Binder variants against a GNAT family N-acetyltransferase

Target sequence: MSQRGFEVRRTTEDDWAEVRALRLEMLTDTPLAYLETLEHAHRRSEAEWRAWAREGSSASSITVAAIADDGRWVGTMLSKVPVGSPGAFLYGVYVAPSHRGRAAGVTDALLDEIEAWAAGRGDTLSLEVHEHNARAIAAYRARGFTETGTTRPYPLDRTTRELEMRKHLTSPAR

Starting binder: KTEDERNAWYYYRDLERLVQILQQEVDAHDNSKKAPKIRETLKTLRKYLSLFRNGKTNAAILREIREYIEKVFDEFFPP

Here is the predicted structure of the unmutated complex.
Amino acid sequence: MSQRGFEVRRTTEDDWAEVRALRLEMLTDTPLAYLETLEHAHRRSEAEWRAWAREGSSASSITVAAIADDGRWVGTMLSKVPVGSPGAFLYGVYVAPSHRGRAAGVTDALLDEIEAWAAGRGDTLSLEVHEHNARAIAAYRARGFTETGTTRPYPLDRTTRELEMRKHLTSPAR
Amino acid sequence: KTEDERNAWYYYRDLERLVQILQQEVDAHDNSKKAPKIRETLKTLRKYLSLFRNGKTNAAILREIREYIEKVFDEFFPP
């Protein structure tokens, strides 16, 4: 039982409606932070949402949610190993405004779960973050991520760039 | 390993992101003059991404596809 007012767990197929609701919240709140448009997300079928939620507990990917004691979903992150990549990547990071910041602990708790999963699948966890998102960059640095020096054009505004950041992970049972 | 083999996952990820962007564009503007070419491009991209996942093509081909798409990128988005 968490004294912090929320629990973190992986999604399952029966979570599909909550997965959908939180994804739509993410895309409404920060539409420029993700490649998927709100319109595209609204067009996904129930079967597609069920498949997404189910994949959160699969061997090939993880999706975790932070769920407050009253049942509200207040944060999510996902990870998988891209084809050919030496390690996992972090995607889909969202924390509801009411639960942002280090005192709330949601970001740290979600990252702890993702990092534990990723450590079984390679030595690193990587992500991409917009060059102008100083708050997120600072938060990732505080968690031990560093810039790799690799950047790429930001797809929604190719005059700006995304920065790759990486954390070296401690292998389980070592 | 060749340079292409070391960078293969970057090529693959770039193409996956382009597939997502192009699919959303054609879904939003399905009657545009560019939609047929976008659909054709999506079919080709998905074919090669699948071939790569299954070990039936190579990293250099993915790099060549990425370079082609980057040269014609502005044709896929309205001004």

All structures and binding outcomes here are computed predictions, not laboratory measurements.

1. Q: If R to Y at position 13 and D to E at position 14 go into the starting binder, is the complex more or less stable? A: About equally stable in the prediction, so neither replacement is kept. Binder R13 forms a salt bridge with target E128 and rests on P82 and F89, whereas Y13 hydrogen-bonds to E128 and meets target Y91. Binder E14 loses the salt bridge from D14 to target R152, a cost perhaps offset by removing the repulsion between R13 and R152.

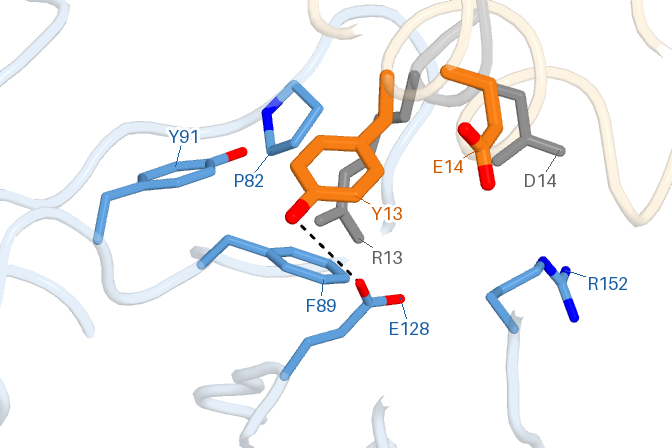
R to Y at position 13 and D to E at position 14 near target Y91, E128 and R152, with old side chains gray, new ones orange and target residues blue. In every panel, a dashed line is a polar contact in that particular model; only those that persist from model to model count as bonds in the text.

2. Q: Does D to I at position 27 strengthen or weaken binding? A: It is predicted to strengthen it, making this mutant the best design so far. Binder D27 only grazes target H40, while I27 lies against target R43 and hydrogen-bonds to it through the binder backbone. A nonpolar side chain probably suits the long hydrocarbon stem of R43.

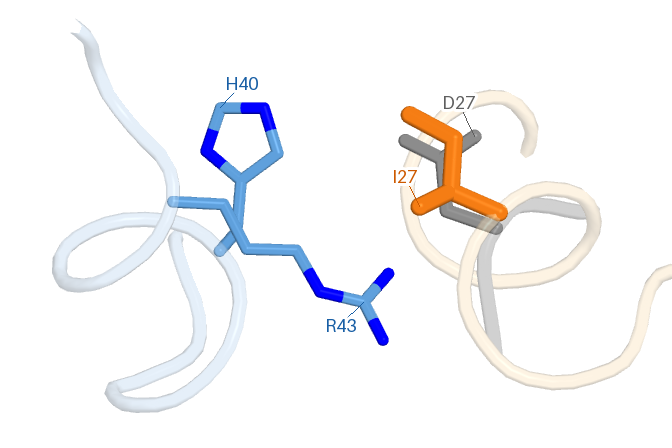
D to I at position 27, beside target H40 and R43.

3. Q: Is binding gained or reduced with W to F at position 9 and I to D at position 27? A: Neither; predicted binding is about unchanged, and W9 and I27 stay. Binder F9 keeps the contacts with target P82, G84, S85 and F89 but misses P86, while D27 nearly lets go of target R43. The separate effects cannot be told apart.

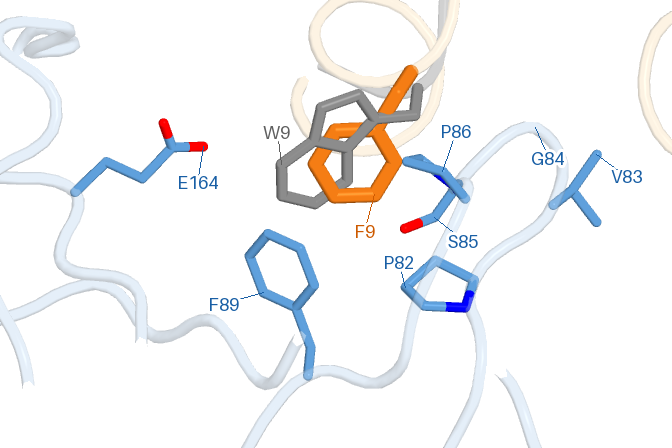
W to F at position 9, beside target G84, S85, P86 and F89.

4. Q: What is expected of R to F at position 17 with Q to F at position 20? A: Binding is likely much impaired relative to the best design so far, and the mutant is dropped. It has no reliable modelled placement. Both original residues touch target L35, and binder R17 forms salt bridges with target E128 and E162. An uncharged ring cannot replace those bridges, although position 20 may share the blame.

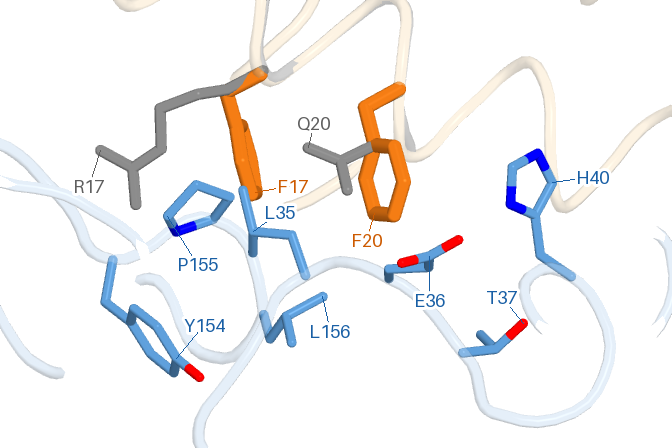
R to F at position 17 and Q to F at position 20, overlaid on the earlier pose near target L35, E36 and P155.

5. Q: Would a mutant with Y to F at position 10 outcompete the best design so far? A: No, it is predicted to lose by a wide margin, so Y10 stays. Binder Y10 sits against target T150 and hydrogen-bonds to target E164. The replacement removes only the hydroxyl, yet leaves the binder's placement uncertain, which suggests that this bond is an anchor.

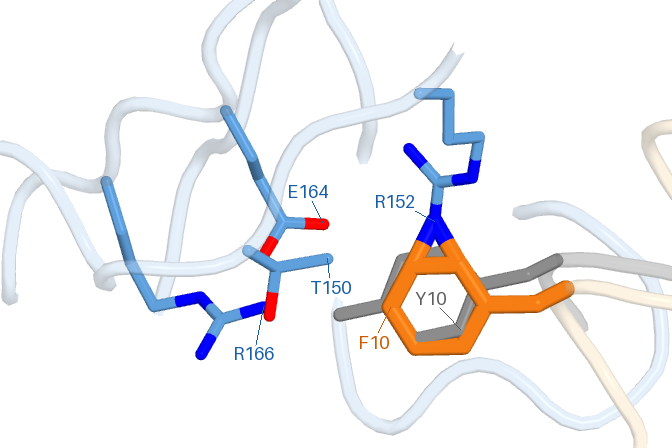
Y to F at position 10, beside target T150, R152 and E164.

6. Q: With R to I at position 13 and F to M at position 73, is the complex more or less stable? A: Far more stable, as computed, and both replacements are carried forward. Binder I13 gives up the salt bridge to target E128 and nestles against P82 and F89, while binder E16 gains a bridge to target K80. Binder M73 keeps the contacts of F73 with target P155 and R158. A nonpolar residue plausibly suits P82 and F89, but neither replacement is tested alone.

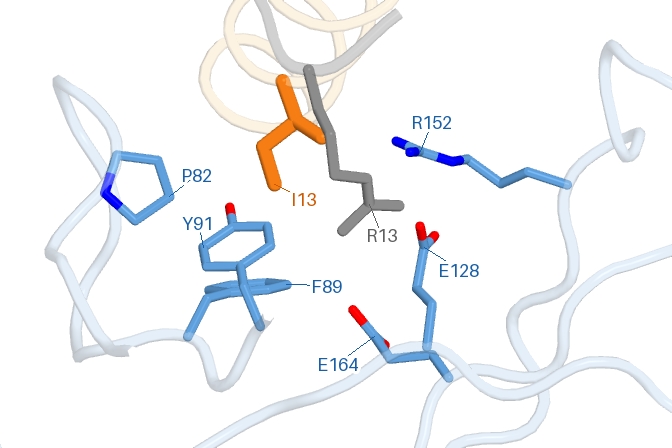
R to I at position 13, beside target P82, F89 and E128.

7. Q: Do W to H at position 9 and Q to L at position 24 strengthen or weaken binding? A: Neither; predicted binding stays about the same, and the pair is set aside. Binder H9 loses target P86 but holds G84, S85 and F89. Binder L24 still touches target E36 and H40 but lacks the hydrogen bonds from Q24 to the backbone of target L35 and T37. A new contact between binder I27 and target H40 may compensate.

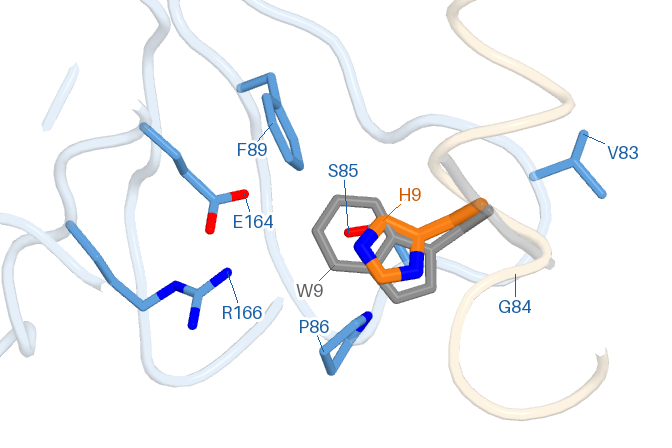
W to H at position 9, beside target G84, S85 and F89.

8. Q: Is binding gained or reduced with Y to N at position 12 and F to Y at position 77? A: Reduced, in the prediction, so neither is kept. Binder Y12 covers target P82 and V83, which the small, polar N12 scarcely reaches. Binder Y77 meets target R158 just as F77 does, making position 12 the likelier cause.

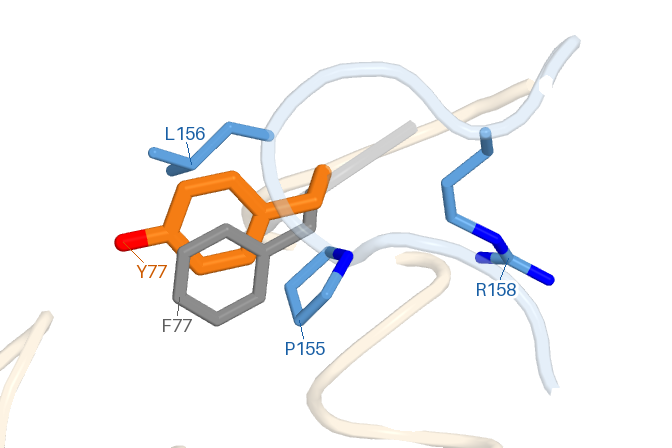
F to Y at position 77, beside target P155, L156 and R158.

9. Q: How should W to D at position 9 compare with the best design so far? A: Binding is expected to be severely impaired, and W9 stays. Binder W9 lies across target G84, S85, P86 and F89, whereas the mutant cannot be placed with confidence. A short acidic side chain probably covers this surface poorly and may be repelled by nearby target E164.

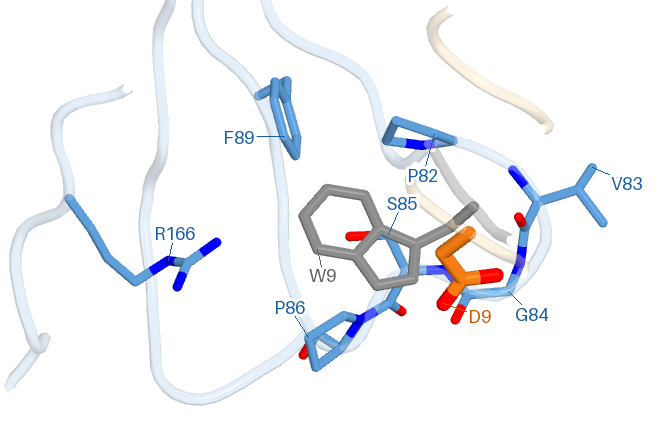
W to D at position 9, overlaid on the earlier pose near target G84, S85, P86 and F89.

10. Q: Would a mutant with W to K at position 9 outcompete the best design so far? A: Yes, the prediction is that it would, and K9 is carried forward. Binder K9 retains target G84, S85 and F89, so a long aliphatic chain can apparently stand in for a ring. It also loses target P86 and approaches the like-charged R166, so the contacts do not explain the gain.

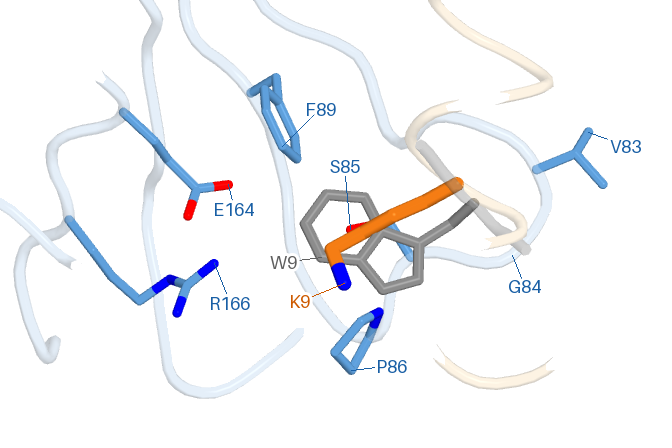
W to K at position 9, beside target S85, F89, E164 and R166.

11. Q: If I to M at position 13 and R to K at position 17 go in, is the complex more or less stable? A: More stable as modelled, and both are kept. Binder M13 reaches target E128 as well as P82 and F89. Binder K17 loses target P155 but preserves the salt bridges to E128 and E162, without the close approach of R17 to target R152. Fuller packing, less repulsion or both may account for the gain.

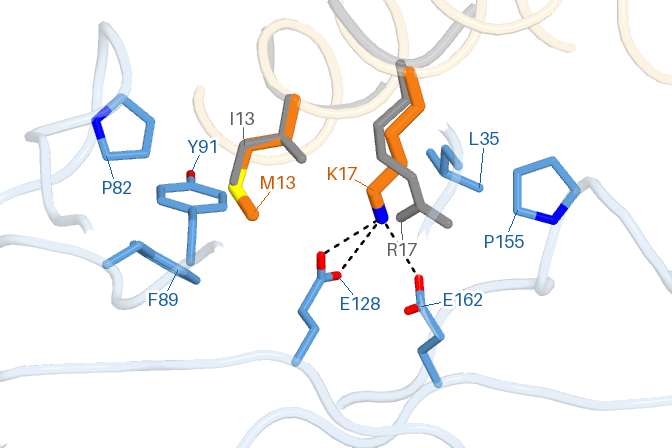
I to M at position 13 and R to K at position 17, beside target F89, E128 and E162.

12. Q: Does A to S at position 28 strengthen or weaken binding? A: Neither; predicted binding is similar, and A28 stays. Binder A28 just brushes target R43, while S28 hydrogen-bonds to target E39. That bond may be worth little more than the bonds to water it replaces.

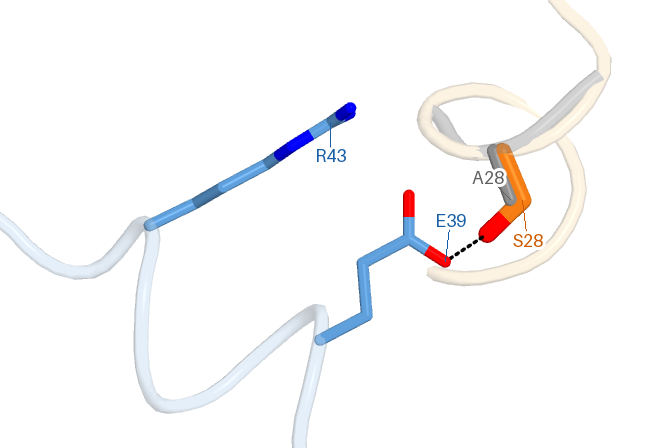
A to S at position 28, beside target E39 and R43.

13. Q: Is binding gained or reduced with K to S at position 17 and Q to Y at position 20? A: Predicted binding is sharply reduced, and the mutant is dropped. Binder S17 touches target L35 but makes no salt bridges to E128 and E162. The binder shifts, with its Y20 meeting target R44 and its Y10 leaving target T150. The lost charge is a plausible cause, though Y20 may contribute.

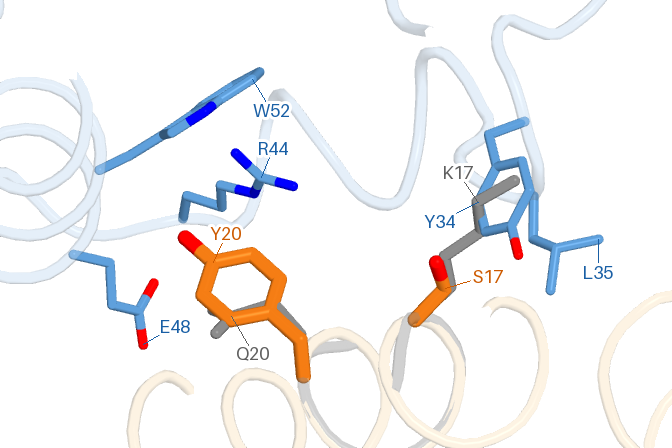
K to S at position 17 and Q to Y at position 20 near target L35 and R44, with the earlier binder overlaid on the mutant's pose.

14. Q: What is expected of F to Y at position 52? A: Binding is likely much impaired relative to the best design so far, so F52 stays. Either ring touches target V83, but in the mutant, binder K9, Y12 and M13 lose contact with target F89, P82 and E128, respectively. The hydroxyl may fit poorly in nonpolar surroundings and disturb the first helix, though the contacts leave the size of the loss unexplained.

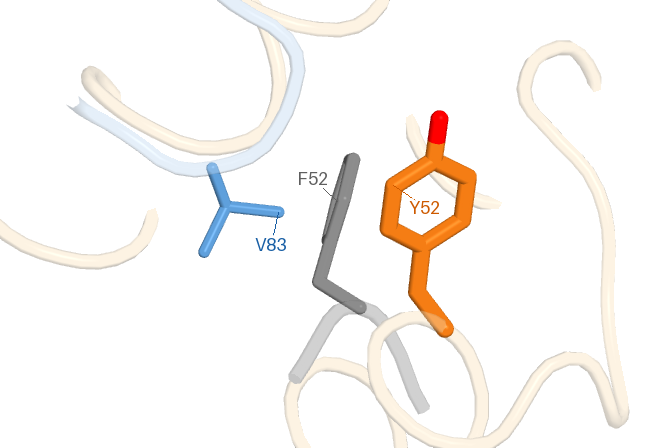
F to Y at position 52, beside target V83.

15. Q: Would a mutant with K to R at position 17 and Q to K at position 24 outcompete the best design so far? A: No, it is predicted to lose heavily, and neither replacement is kept. The binder moves, its K24 lacks the hydrogen bonds to target L35 and T37, and its R17 misses target E128 and E162. Since R17 makes those salt bridges in earlier designs, suspicion falls mainly on K24.

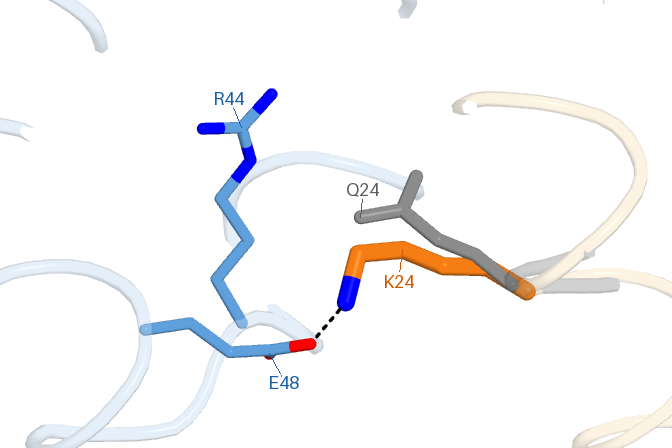
Q to K at position 24 near target R44 and E48, with the earlier binder overlaid on the mutant's pose.

16. Q: With Y to L at position 12 and K to S at position 17, is the complex more or less stable? A: Far less stable in the prediction, so both are dropped. Binder L12 hardly reaches target P82 and V83, binder S17 again forfeits the salt bridges, and the binder settles differently. Either loss could matter, but every mutant without a positive charge at position 17 fares much worse.

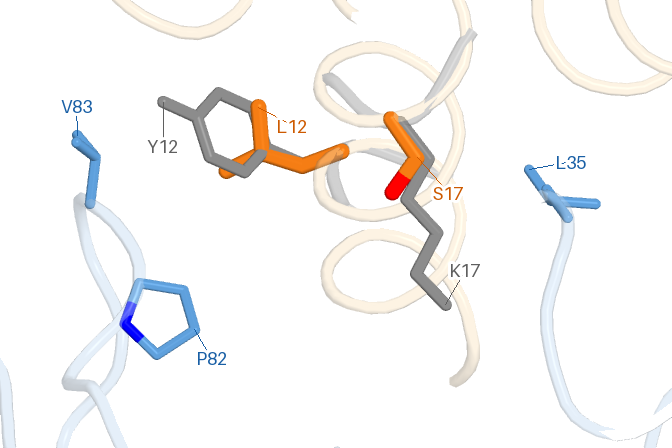
Y to L at position 12 and K to S at position 17 near target L35, P82 and V83, with the earlier binder overlaid on the mutant's pose.

17. Q: Do I to L at position 21 and A to L at position 28 strengthen or weaken binding? A: They are predicted to strengthen it, and both are kept. Binder L21 holds target L35 and P155 but loses L156. Binder L28 spans target E39, H40 and R43, much more than A28 reaches, while binder I27 moves its packing from R43 to H40. Better coverage of this target helix probably helps, although L28 is not tested alone.

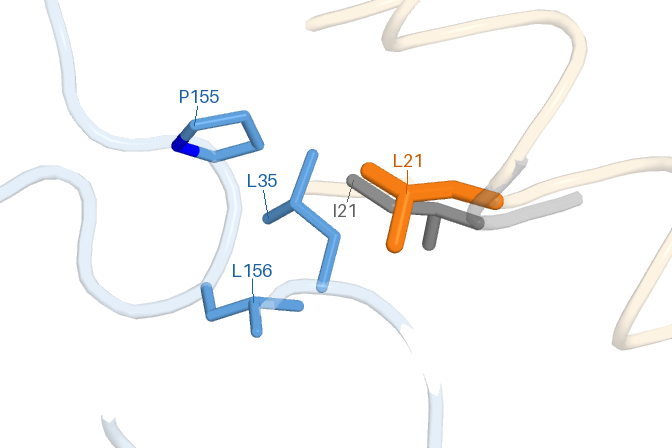
I to L at position 21, beside target L35, P155 and L156.

Mutant 17 is the best design overall and is predicted to bind far better than the start, from which it differs by K9, M13, K17, L21, I27, L28 and M73.

Final binder: KTEDERNAKYYYMDLEKLVQLLQQEVILHDNSKKAPKIRETLKTLRKYLSLFRNGKTNAAILREIREYIEKVMDEFFPP

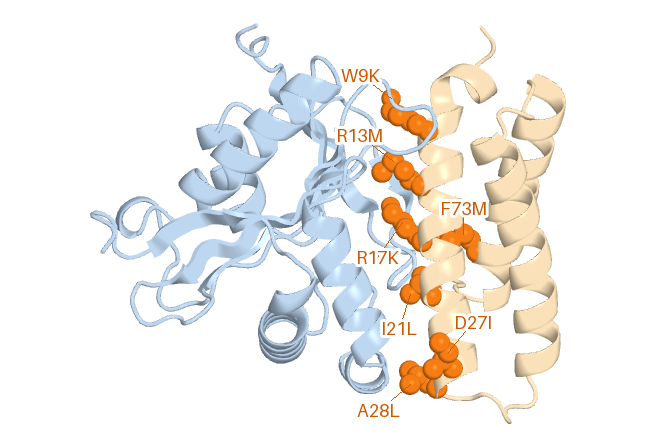
The final complex, with the target pale blue, the binder pale orange and side chains that differ from the start as orange spheres.

Against this target, the predictions favor an interface carried mainly by the binder's first helix. Its apparent polar anchors are Y10, whose hydroxyl bonds to target E164, and a positive residue at position 17, paired with target E128 and E162. Binder Q24 bonds to the target backbone, though L is tolerated there alongside H9.

Around these anchors, the predictions favor K at position 9, Y at position 12 over target P82 and V83, and nonpolar side chains at position 13 against target P82 and F89, at position 21 against target L35 and P155, and at positions 27 and 28 along the target helix bearing H40 and R43. From the other helices, binder F52 meets target V83, and binder M73 meets target P155 and R158. The predictions disfavor D9, F10 and Y52 in the binder and, on the weaker evidence of paired replacements, a smaller residue at position 12, an uncharged one at position 17 and K at position 24.